# A nanobody against an HTH domain-containing protein from Bacillus haynesii

Target sequence: MKGALQMTLDQRCIVILKKVIHTSSYVSLDELMEEFEFSQRTVYYDVEKINHWLQNQQLEELNYVRSAGFYLSQNSRPQINNKLYSLTS

Starting nanobody: QVQLQESGGGLVQPGGSLRLSCSASGSPEEILRAGWYRQALGKQRELVANIFIVGGAYYIDSVKGRFTISRDNAKNMVYLQMNSLKPEDTAVYFCNAVYLSRGPDGEMVQYWGQGTQVTVSS

Backbone model:
């Protein structure tokens, strides 16, 4: 199938991104580590994978504030969520 | 303590080519992303290209097909090959890198180079 060149996200990235989309405030690094049992390095690597995927969709990247965590603007969340649905089955 | 140094800028005629290089010095941790931004006189800095740890690259539409970003991990180098240059490519080009610092409280840290001038003029 020659047309399957679309970028994908792995399951860790999907759960992180869904958590940020469905949280009205910031999602802290500690929250992600505790909820999903990920190491700190795993979260940072997965965030960069997410940002690569977002950038290639011309969508807002995850915002990071050291004292608060990760955040997406309210305006971007529906667009990102729609793209996520098109990946997941 | 990572320091980024750009080189390879200069004056070139339209249609010409330049290759920008960015070297990292100091005690670099693990690179998560590296890239190039540019700032034309009187304008805001804009992304040109990124290369991510997963090996994927992204280009803005105005440079796609003309510019190529690459990295050489063994040499701690990032390159921007710029072909078919146009006057609107005239800008100061900045290298940017995102590192994961080491230690129990390691975090993502962003570094910028000083910039290198690219001028495309007849």
């Amino acid at each position: 199938m020659k047309g399957a060149l679309q970028m994908t996200l792995d399951q860790r990235c999907i759960v992180i991104l869904k958590k940020v989309i469905h949280t009205s405030s910031y999602v802290s690094l500690d929250e992600l580590m505790e909820e999903f049992e990920f190491s700190q390095r795993t979260v940072y690597y997965d965030v960069e994978k997410i940002n690569h995927w977002l950038q290639n969709q011309q969508l807002e990247e995850l915002n990071y504030v050291r004292s608060a965590g990760f955040y997406l603007s309210q305006n971007s969340r529906p667009q990102i969520n729609n793209k996520l649905y098109s990946l997941t089955s | 303590q990572v320091q980024l140094q750009e080189s390879g800028g200069g004056l070139v005629q339209p249609g010409g080519s330049l290759r920008l290089s960015c070297s990292a010095s100091g005690s670099p941790e693990e690179i998560l992303r590296a890239g190039w931004y540019r700032q034309a006189l009187g304008k805001q800095r804009e992304l040109v290209a990124n290369i991510f740890i997963v090996g994927g690259a992204y280009y803005i539409d105005s440079v796609k097909g003309r510019f190529t970003i690459s990295r050489d991990n063994a040499k701690n180098m990032v390159y921007l090959q710029m072909n078919s240059l146009k006057p609107e490519d005239t800008a100061v080009y900045f290298c940017n890198a995102v590192y994961l610092s080491r230690g129990p409280d390691g975090e993502m840290v962003q570094y910028w180079g000083q910039g290198t001038q690219v001028t495309v003029s007849s």

## The site

The site centred on a helical stretch of the target from Q40 to N56, flanked by E61, Y64 and R66. The nanobody's CDR1 met target R41, Y45, E48 and E61, CDR2 lay along the helix from Y45 to N56, and CDR3 reached Q40, R41, Y44 and R66.

All structures and binding effects here were inferred by computation, and none was observed experimentally. Numbering is sequential along each chain rather than by an antibody scheme, and mutations always refer to the binder.

## CDR3 and CDR2 along the helix

The first candidate carried V98R/E107D in CDR3. V98 had no stable contact, while E107 formed a salt bridge with target R66. Predicted binding was stronger, and this became the incumbent. R98 came just within reach of target E48 and E61, while D107 kept the bridge and added a hydrogen bond to target Y44. New CDR3 backbone hydrogen bonds suggested a better-seated loop, though neither mutation could be credited alone.

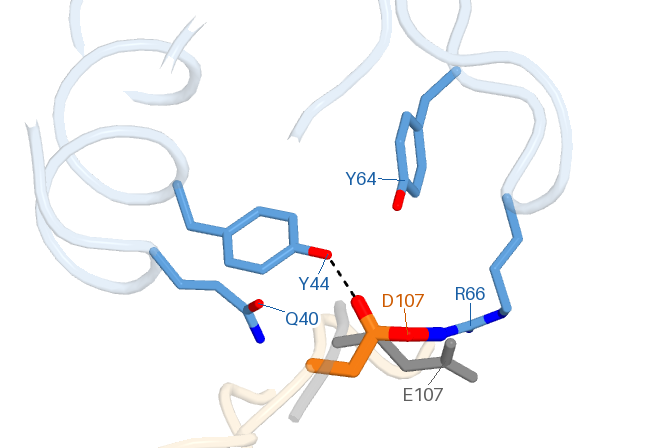
E107D near target Q40, Y44, Y64 and R66, with the old side chain gray, the new one orange and target residues blue. In every panel, a dashed line is a polar contact in that particular model; the description keeps to bonds found in a majority of the models.

V54F/A57I changed CDR2, where V54 rested against target Y45 and K49 and A57 made no lasting contact. The modelled interface improved, and both were carried forward. F54 lay against target K49, and the I57 backbone hydrogen-bonded to target H52. The ring may have covered the lysine's hydrocarbon stem better than valine had.

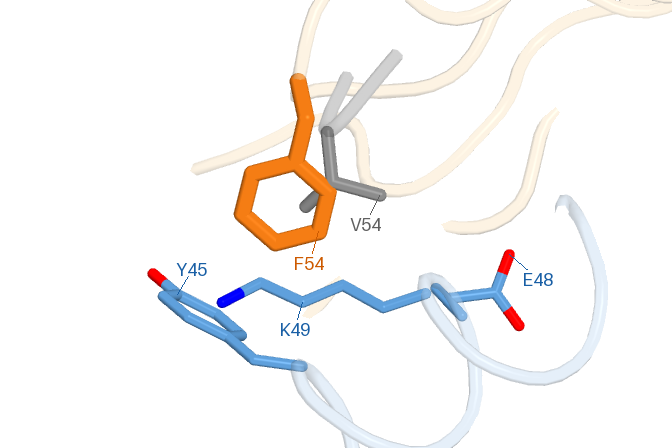
V54F beside target Y45, E48 and K49.

F54V/L100E/D107F altered both loops. F54 had contacted target K49, L100 had leaned on target R41, Y44 and Y45, and D107 had bonded to target Y44 and R66. Predicted affinity decreased, so the incumbent stood. V54 met target Y45 and K49, E100 hydrogen-bonded to target Q40, and F107 settled among target Y44, V47, Y64 and F70. Losing the ring at 54 or putting a charge beside the tyrosines may have outweighed that new packing.

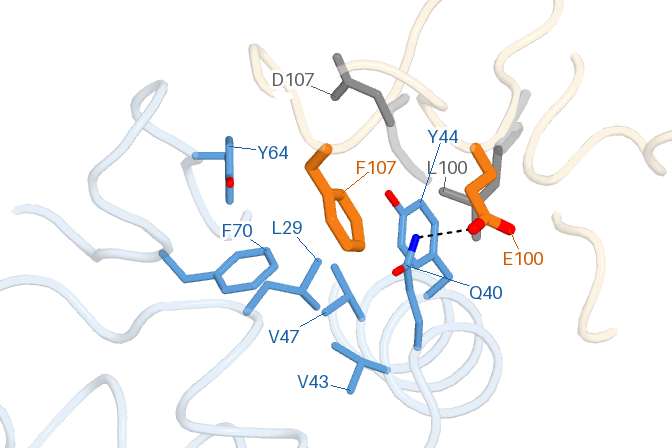
D107F and L100E near target Q40, Y44, V47, Y64 and F70, with the old binder overlaid on the new pose.

P104L replaced a CDR3 proline that only grazed target Q40 and R41. Predicted binding was essentially unchanged, and the mutation was set aside. Leucine found no stable partner, suggesting a peripheral position.

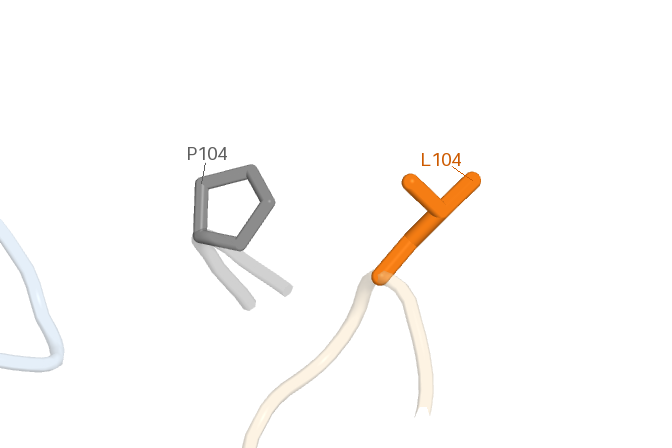
P104L with the old binder overlaid on the new pose and no target residue close enough to draw.

In E29P/F52S/P104K, E29 of CDR1 had no regular partner and P104 was marginal, while F52 of CDR2 lay against target E48, N51 and H52. The modelled interface deteriorated, and the candidate was dropped. P29 made no contact, K104 brushed target Q40, and S52 retained only target E48. The salt bridge that binder R98 made with E48 in the incumbent also disappeared. The missing ring was a plausible cause, though not isolated here.

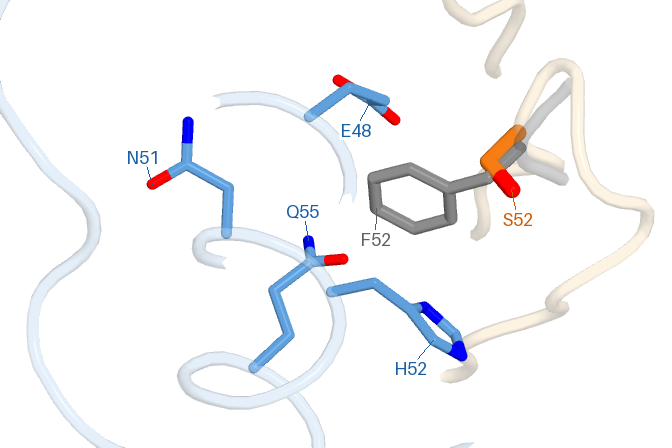
F52S beside target E48, N51, H52 and Q55.

Next came Y58N/L100I/Q110D. Y58 of CDR2 had covered target Q55 and N56, L100 had touched target R41, Y44 and Y45, and Q110 of CDR3 had no steady partner. This combination was expected to enhance affinity and became the incumbent. N58 sat against target H52 and Q55, I100 contacted target Y44, and D110 remained unengaged. A small amide may have suited the polar end of the helix, but the contacts did not clearly explain the gain.

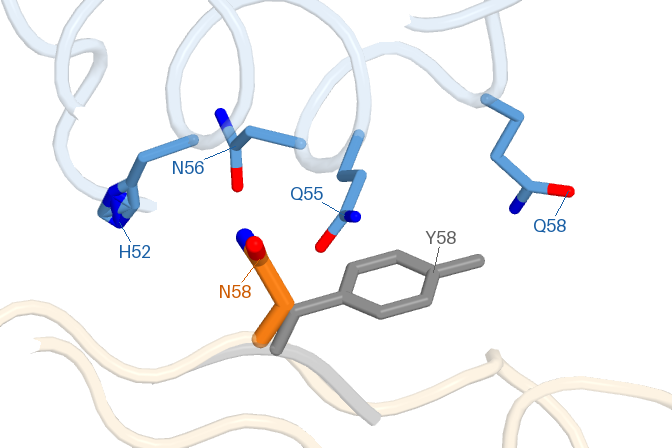
Y58N near target H52, Q55, N56 and Q58.

## The CDR2 face and its neighbours

F52Y/D105Y/G106N changed a ring lying on target E48 and H52, an aspartate skimming target Q40, and a glycine whose backbone bonded to target Q40 and Y44. Predicted affinity held level, and the incumbent remained. Y52 and Y105 reproduced the old contacts, while N106 kept only the bond to Y44. A new hydrogen bond from binder N58 to target N56 may have helped offset those lost by binder D107.

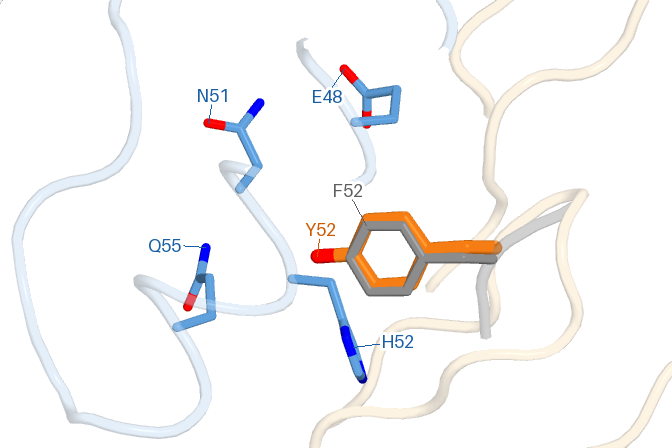
F52Y beside target E48, N51, H52 and Q55.

F52S alone removed the ring from target E48 and H52. Predicted binding was far weaker, and the mutation was rejected. Serine scarcely reached H52, and binder N58 also lost its packing there. The ring apparently supplied a broad surface against the helix that a small hydroxyl side chain could not replace.

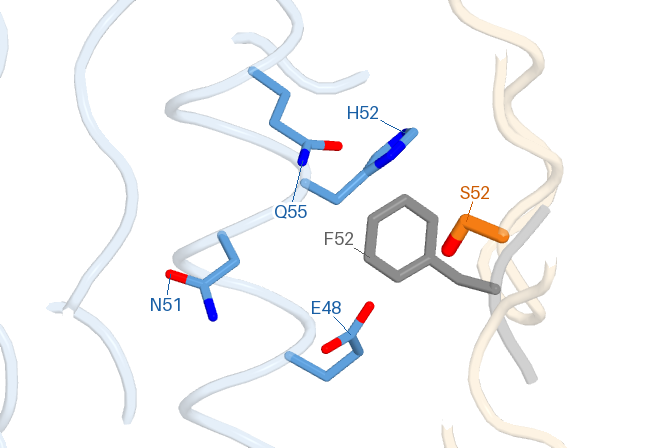
F52S near target E48, N51, H52 and Q55.

F54L/G56D/I57Y reworked the CDR2 tip. In this incumbent, F54 spanned target E48, K49 and H52, while G56 and I57 lightly touched H52. The modelled interface deteriorated sharply, and none was kept. D56 pressed against target H52 and Y57 grazed it, but L54 lost stable contact and binder F52 left target E48. Losing the ring or the glycine's flexibility could have unseated the loop.

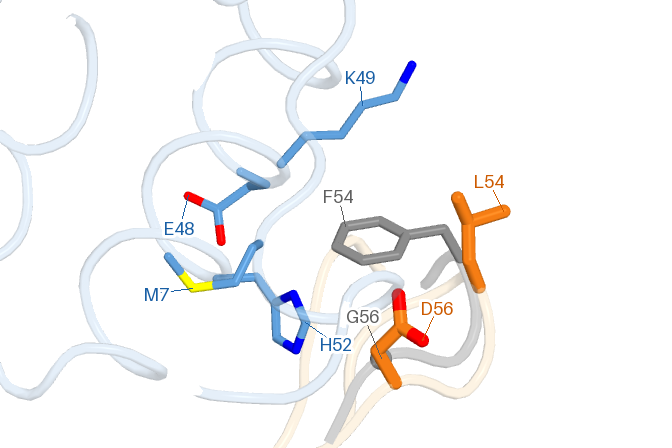
F54L and G56D near target M7, E48, K49 and H52.

R33N/F54L/N58Q replaced the CDR1 arginine bridging to target E48 and E61, the ring over target E48, K49 and H52, and the amide against target H52 and Q55. It was expected to reduce affinity greatly and was discarded. No reliable pose emerged, so new contacts could not be read. Removing a positive charge from the acidic patch was one possible cause.

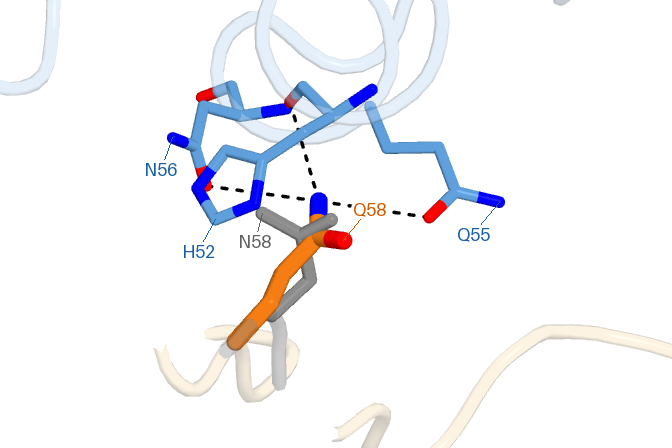
N58Q with target H52, Q55 and N56.

F52Y by itself added a hydroxyl to the ring facing target E48 and H52. Predicted binding stayed about the same, so phenylalanine remained. Tyrosine kept those partners, suggesting that the ring mattered and the hydroxyl added little.

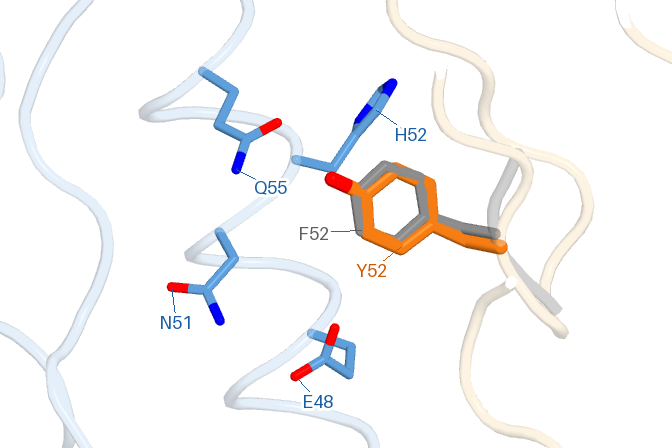
F52Y alongside target E48, N51, H52 and Q55.

## The CDR3 tip and target Y44

D105E/G106S changed the aspartate at the fringe of target Q40 and the glycine bonded to target Q40 and Y44. The modelled interface was comparable, and the incumbent stayed. E105 had no lasting contact and S106 only brushed those partners, so the glycine's backbone bonds appeared dispensable.

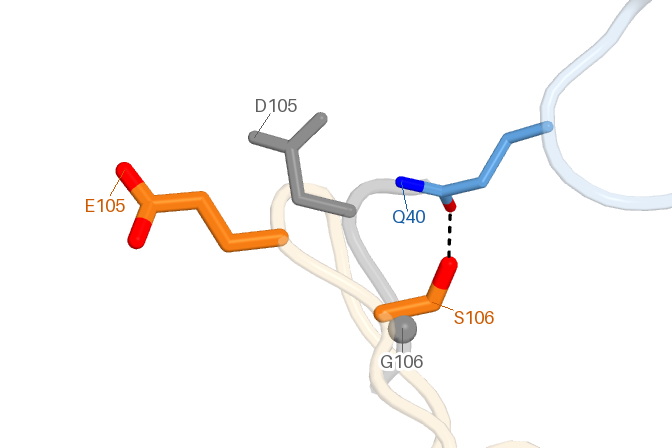
G106S and D105E near target Q40.

I100V shortened the side chain resting on target Y44. Predicted affinity hardly moved, and isoleucine was retained. Valine still met the tyrosine, so either branched hydrophobic residue seemed sufficient.

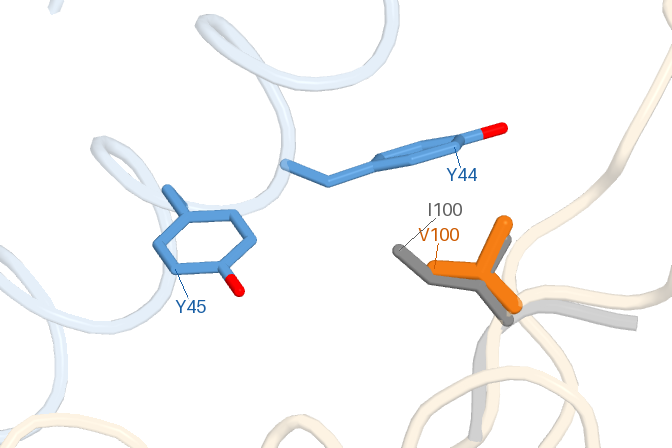
I100V beside target Y44 and Y45.

D107F, now alone, replaced an aspartate that hydrogen-bonded to target Y44 and Y64 and formed a salt bridge with target R66. Predicted affinity increased, giving a new incumbent. F107 lay against R66, and binder M108 gained a backbone hydrogen bond to target Y64. An aromatic face can pair well with arginine and costs less to strip of water than a carboxylate, which may explain the advantage.

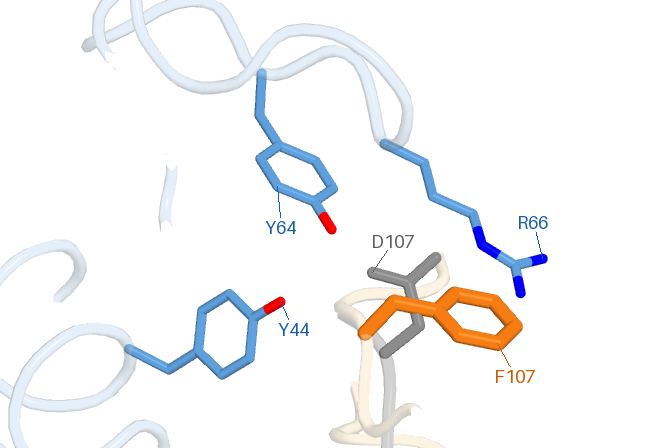
D107F near target Y44, Y64 and R66.

## Around target Y45, E48 and R66

I53R exchanged the CDR2 isoleucine contacting target Y45. There was no clear shift in predicted binding, and it was not adopted. Arginine also rested on Y45, probably using its long stem in place of the hydrophobic side chain.

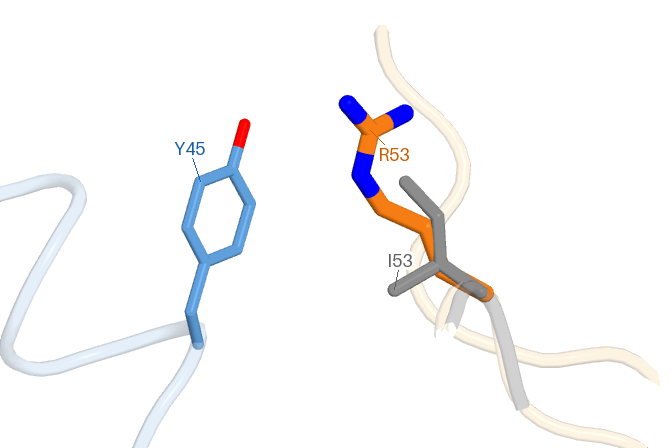
I53R beside target Y45.

R98Y replaced the CDR3 arginine, which by now formed salt bridges with target E48 and E61. Predicted affinity fell steeply, so arginine stayed. Tyrosine made no stable contact, and binder M108 lost its bond to target Y64. A neutral ring apparently could not substitute for positive charge at this acidic patch.

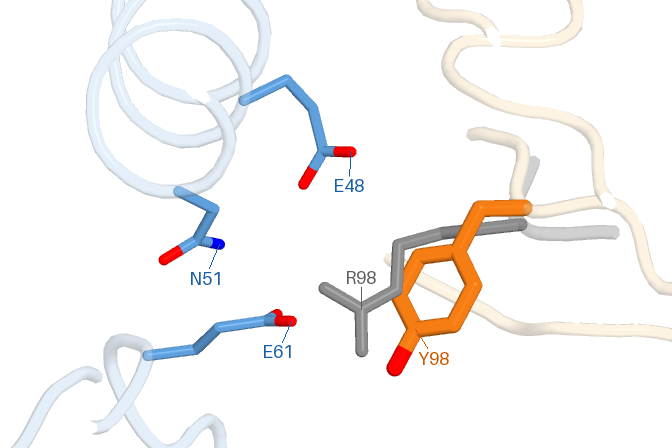
R98Y near target E48, N51 and E61.

F52Y was tried in the F107 background, with the original ring still on target E48 and H52. The modelled interface was no better or worse, and the incumbent stood. Y52 held the same partners. Binder N58 gained a hydrogen bond to target N56 while binder N50 lost one to target Q55, plausibly an even trade.

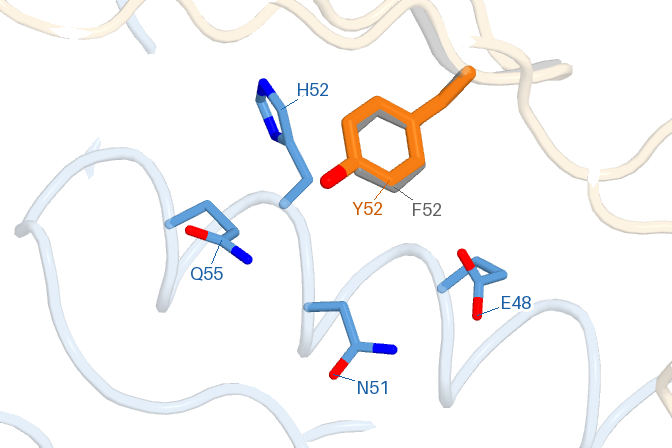
F52Y with target E48, N51, H52 and Q55.

F54L/G106V/F107W altered the ring on target E48, K49 and H52, the glycine bonded to target Q40 and Y44, and the ring on target R66. Predicted binding was weaker, and the candidate was dropped. V106 kept its backbone bonds and added packing, and W107 stayed on R66. L54 touched target Y45 and K49, but binder I53 and I57 lost contacts, hinting that the cost lay in CDR2.

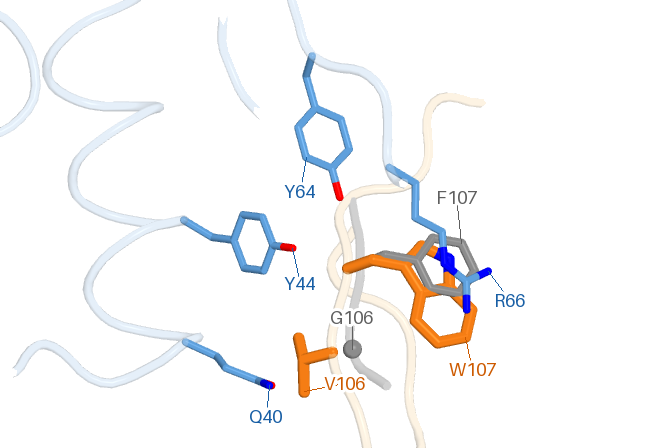
G106V and F107W near target Q40, Y44, Y64 and R66.

R98N/F107D replaced the arginine paired with target E48 and E61 and the ring against target R66. The modelled interface deteriorated severely, and neither was kept. D107 recovered its bonds to target Y44 and R66, but N98 found no stable partner. Both mutations probably contributed, since removing R98 had been costly on its own and phenylalanine had outperformed aspartate at 107.

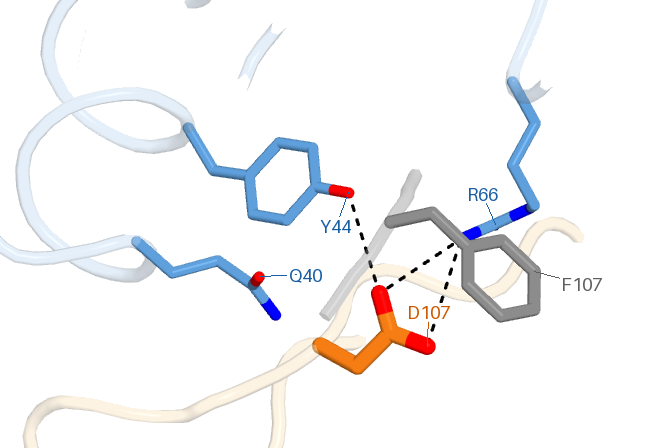
F107D near target Q40, Y44 and R66, with the old binder overlaid on the new pose.

## What the target favors

The best design was the candidate made by D107F alone, differing from the start by V54F/A57I/Y58N/V98R/L100I/E107F/Q110D. Its interface was confidently modelled, and its predicted binding was far stronger than the starting nanobody's.

Final nanobody: QVQLQESGGGLVQPGGSLRLSCSASGSPEEILRAGWYRQALGKQRELVANIFIFGGINYIDSVKGRFTISRDNAKNMVYLQMNSLKPEDTAVYFCNARYISRGPDGFMVDYWGQGTQVTVSS

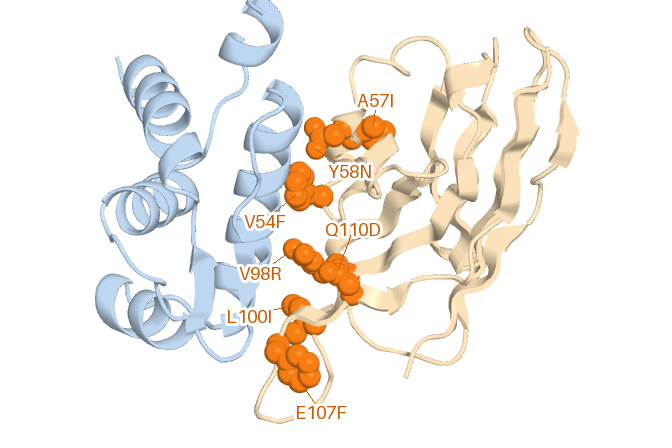
The final complex, with the target pale blue, the binder pale orange and side chains that differ from the start as orange spheres.

The predictions favored positive charge facing target E48 and E61, supplied by binder R98 and R33, though only R98 was tested alone. They also favored aromatic rings: phenylalanine or tyrosine at binder 52 against target E48 and H52, and phenylalanine at 107 against target R66, where it was preferred to a salt-bridging aspartate. Phenylalanine at 54 also appeared useful, although that position was never changed in isolation.

Isoleucine or valine at binder 100 suited target Y44. Binder E30 and L32 covered target Y45 in the final model but were never varied, while positions 53 and 104 to 106 tolerated some substitution without gain. The predictions argued against serine at 52, neutral replacements for R98 and, less certainly, smaller aliphatic side chains at 54.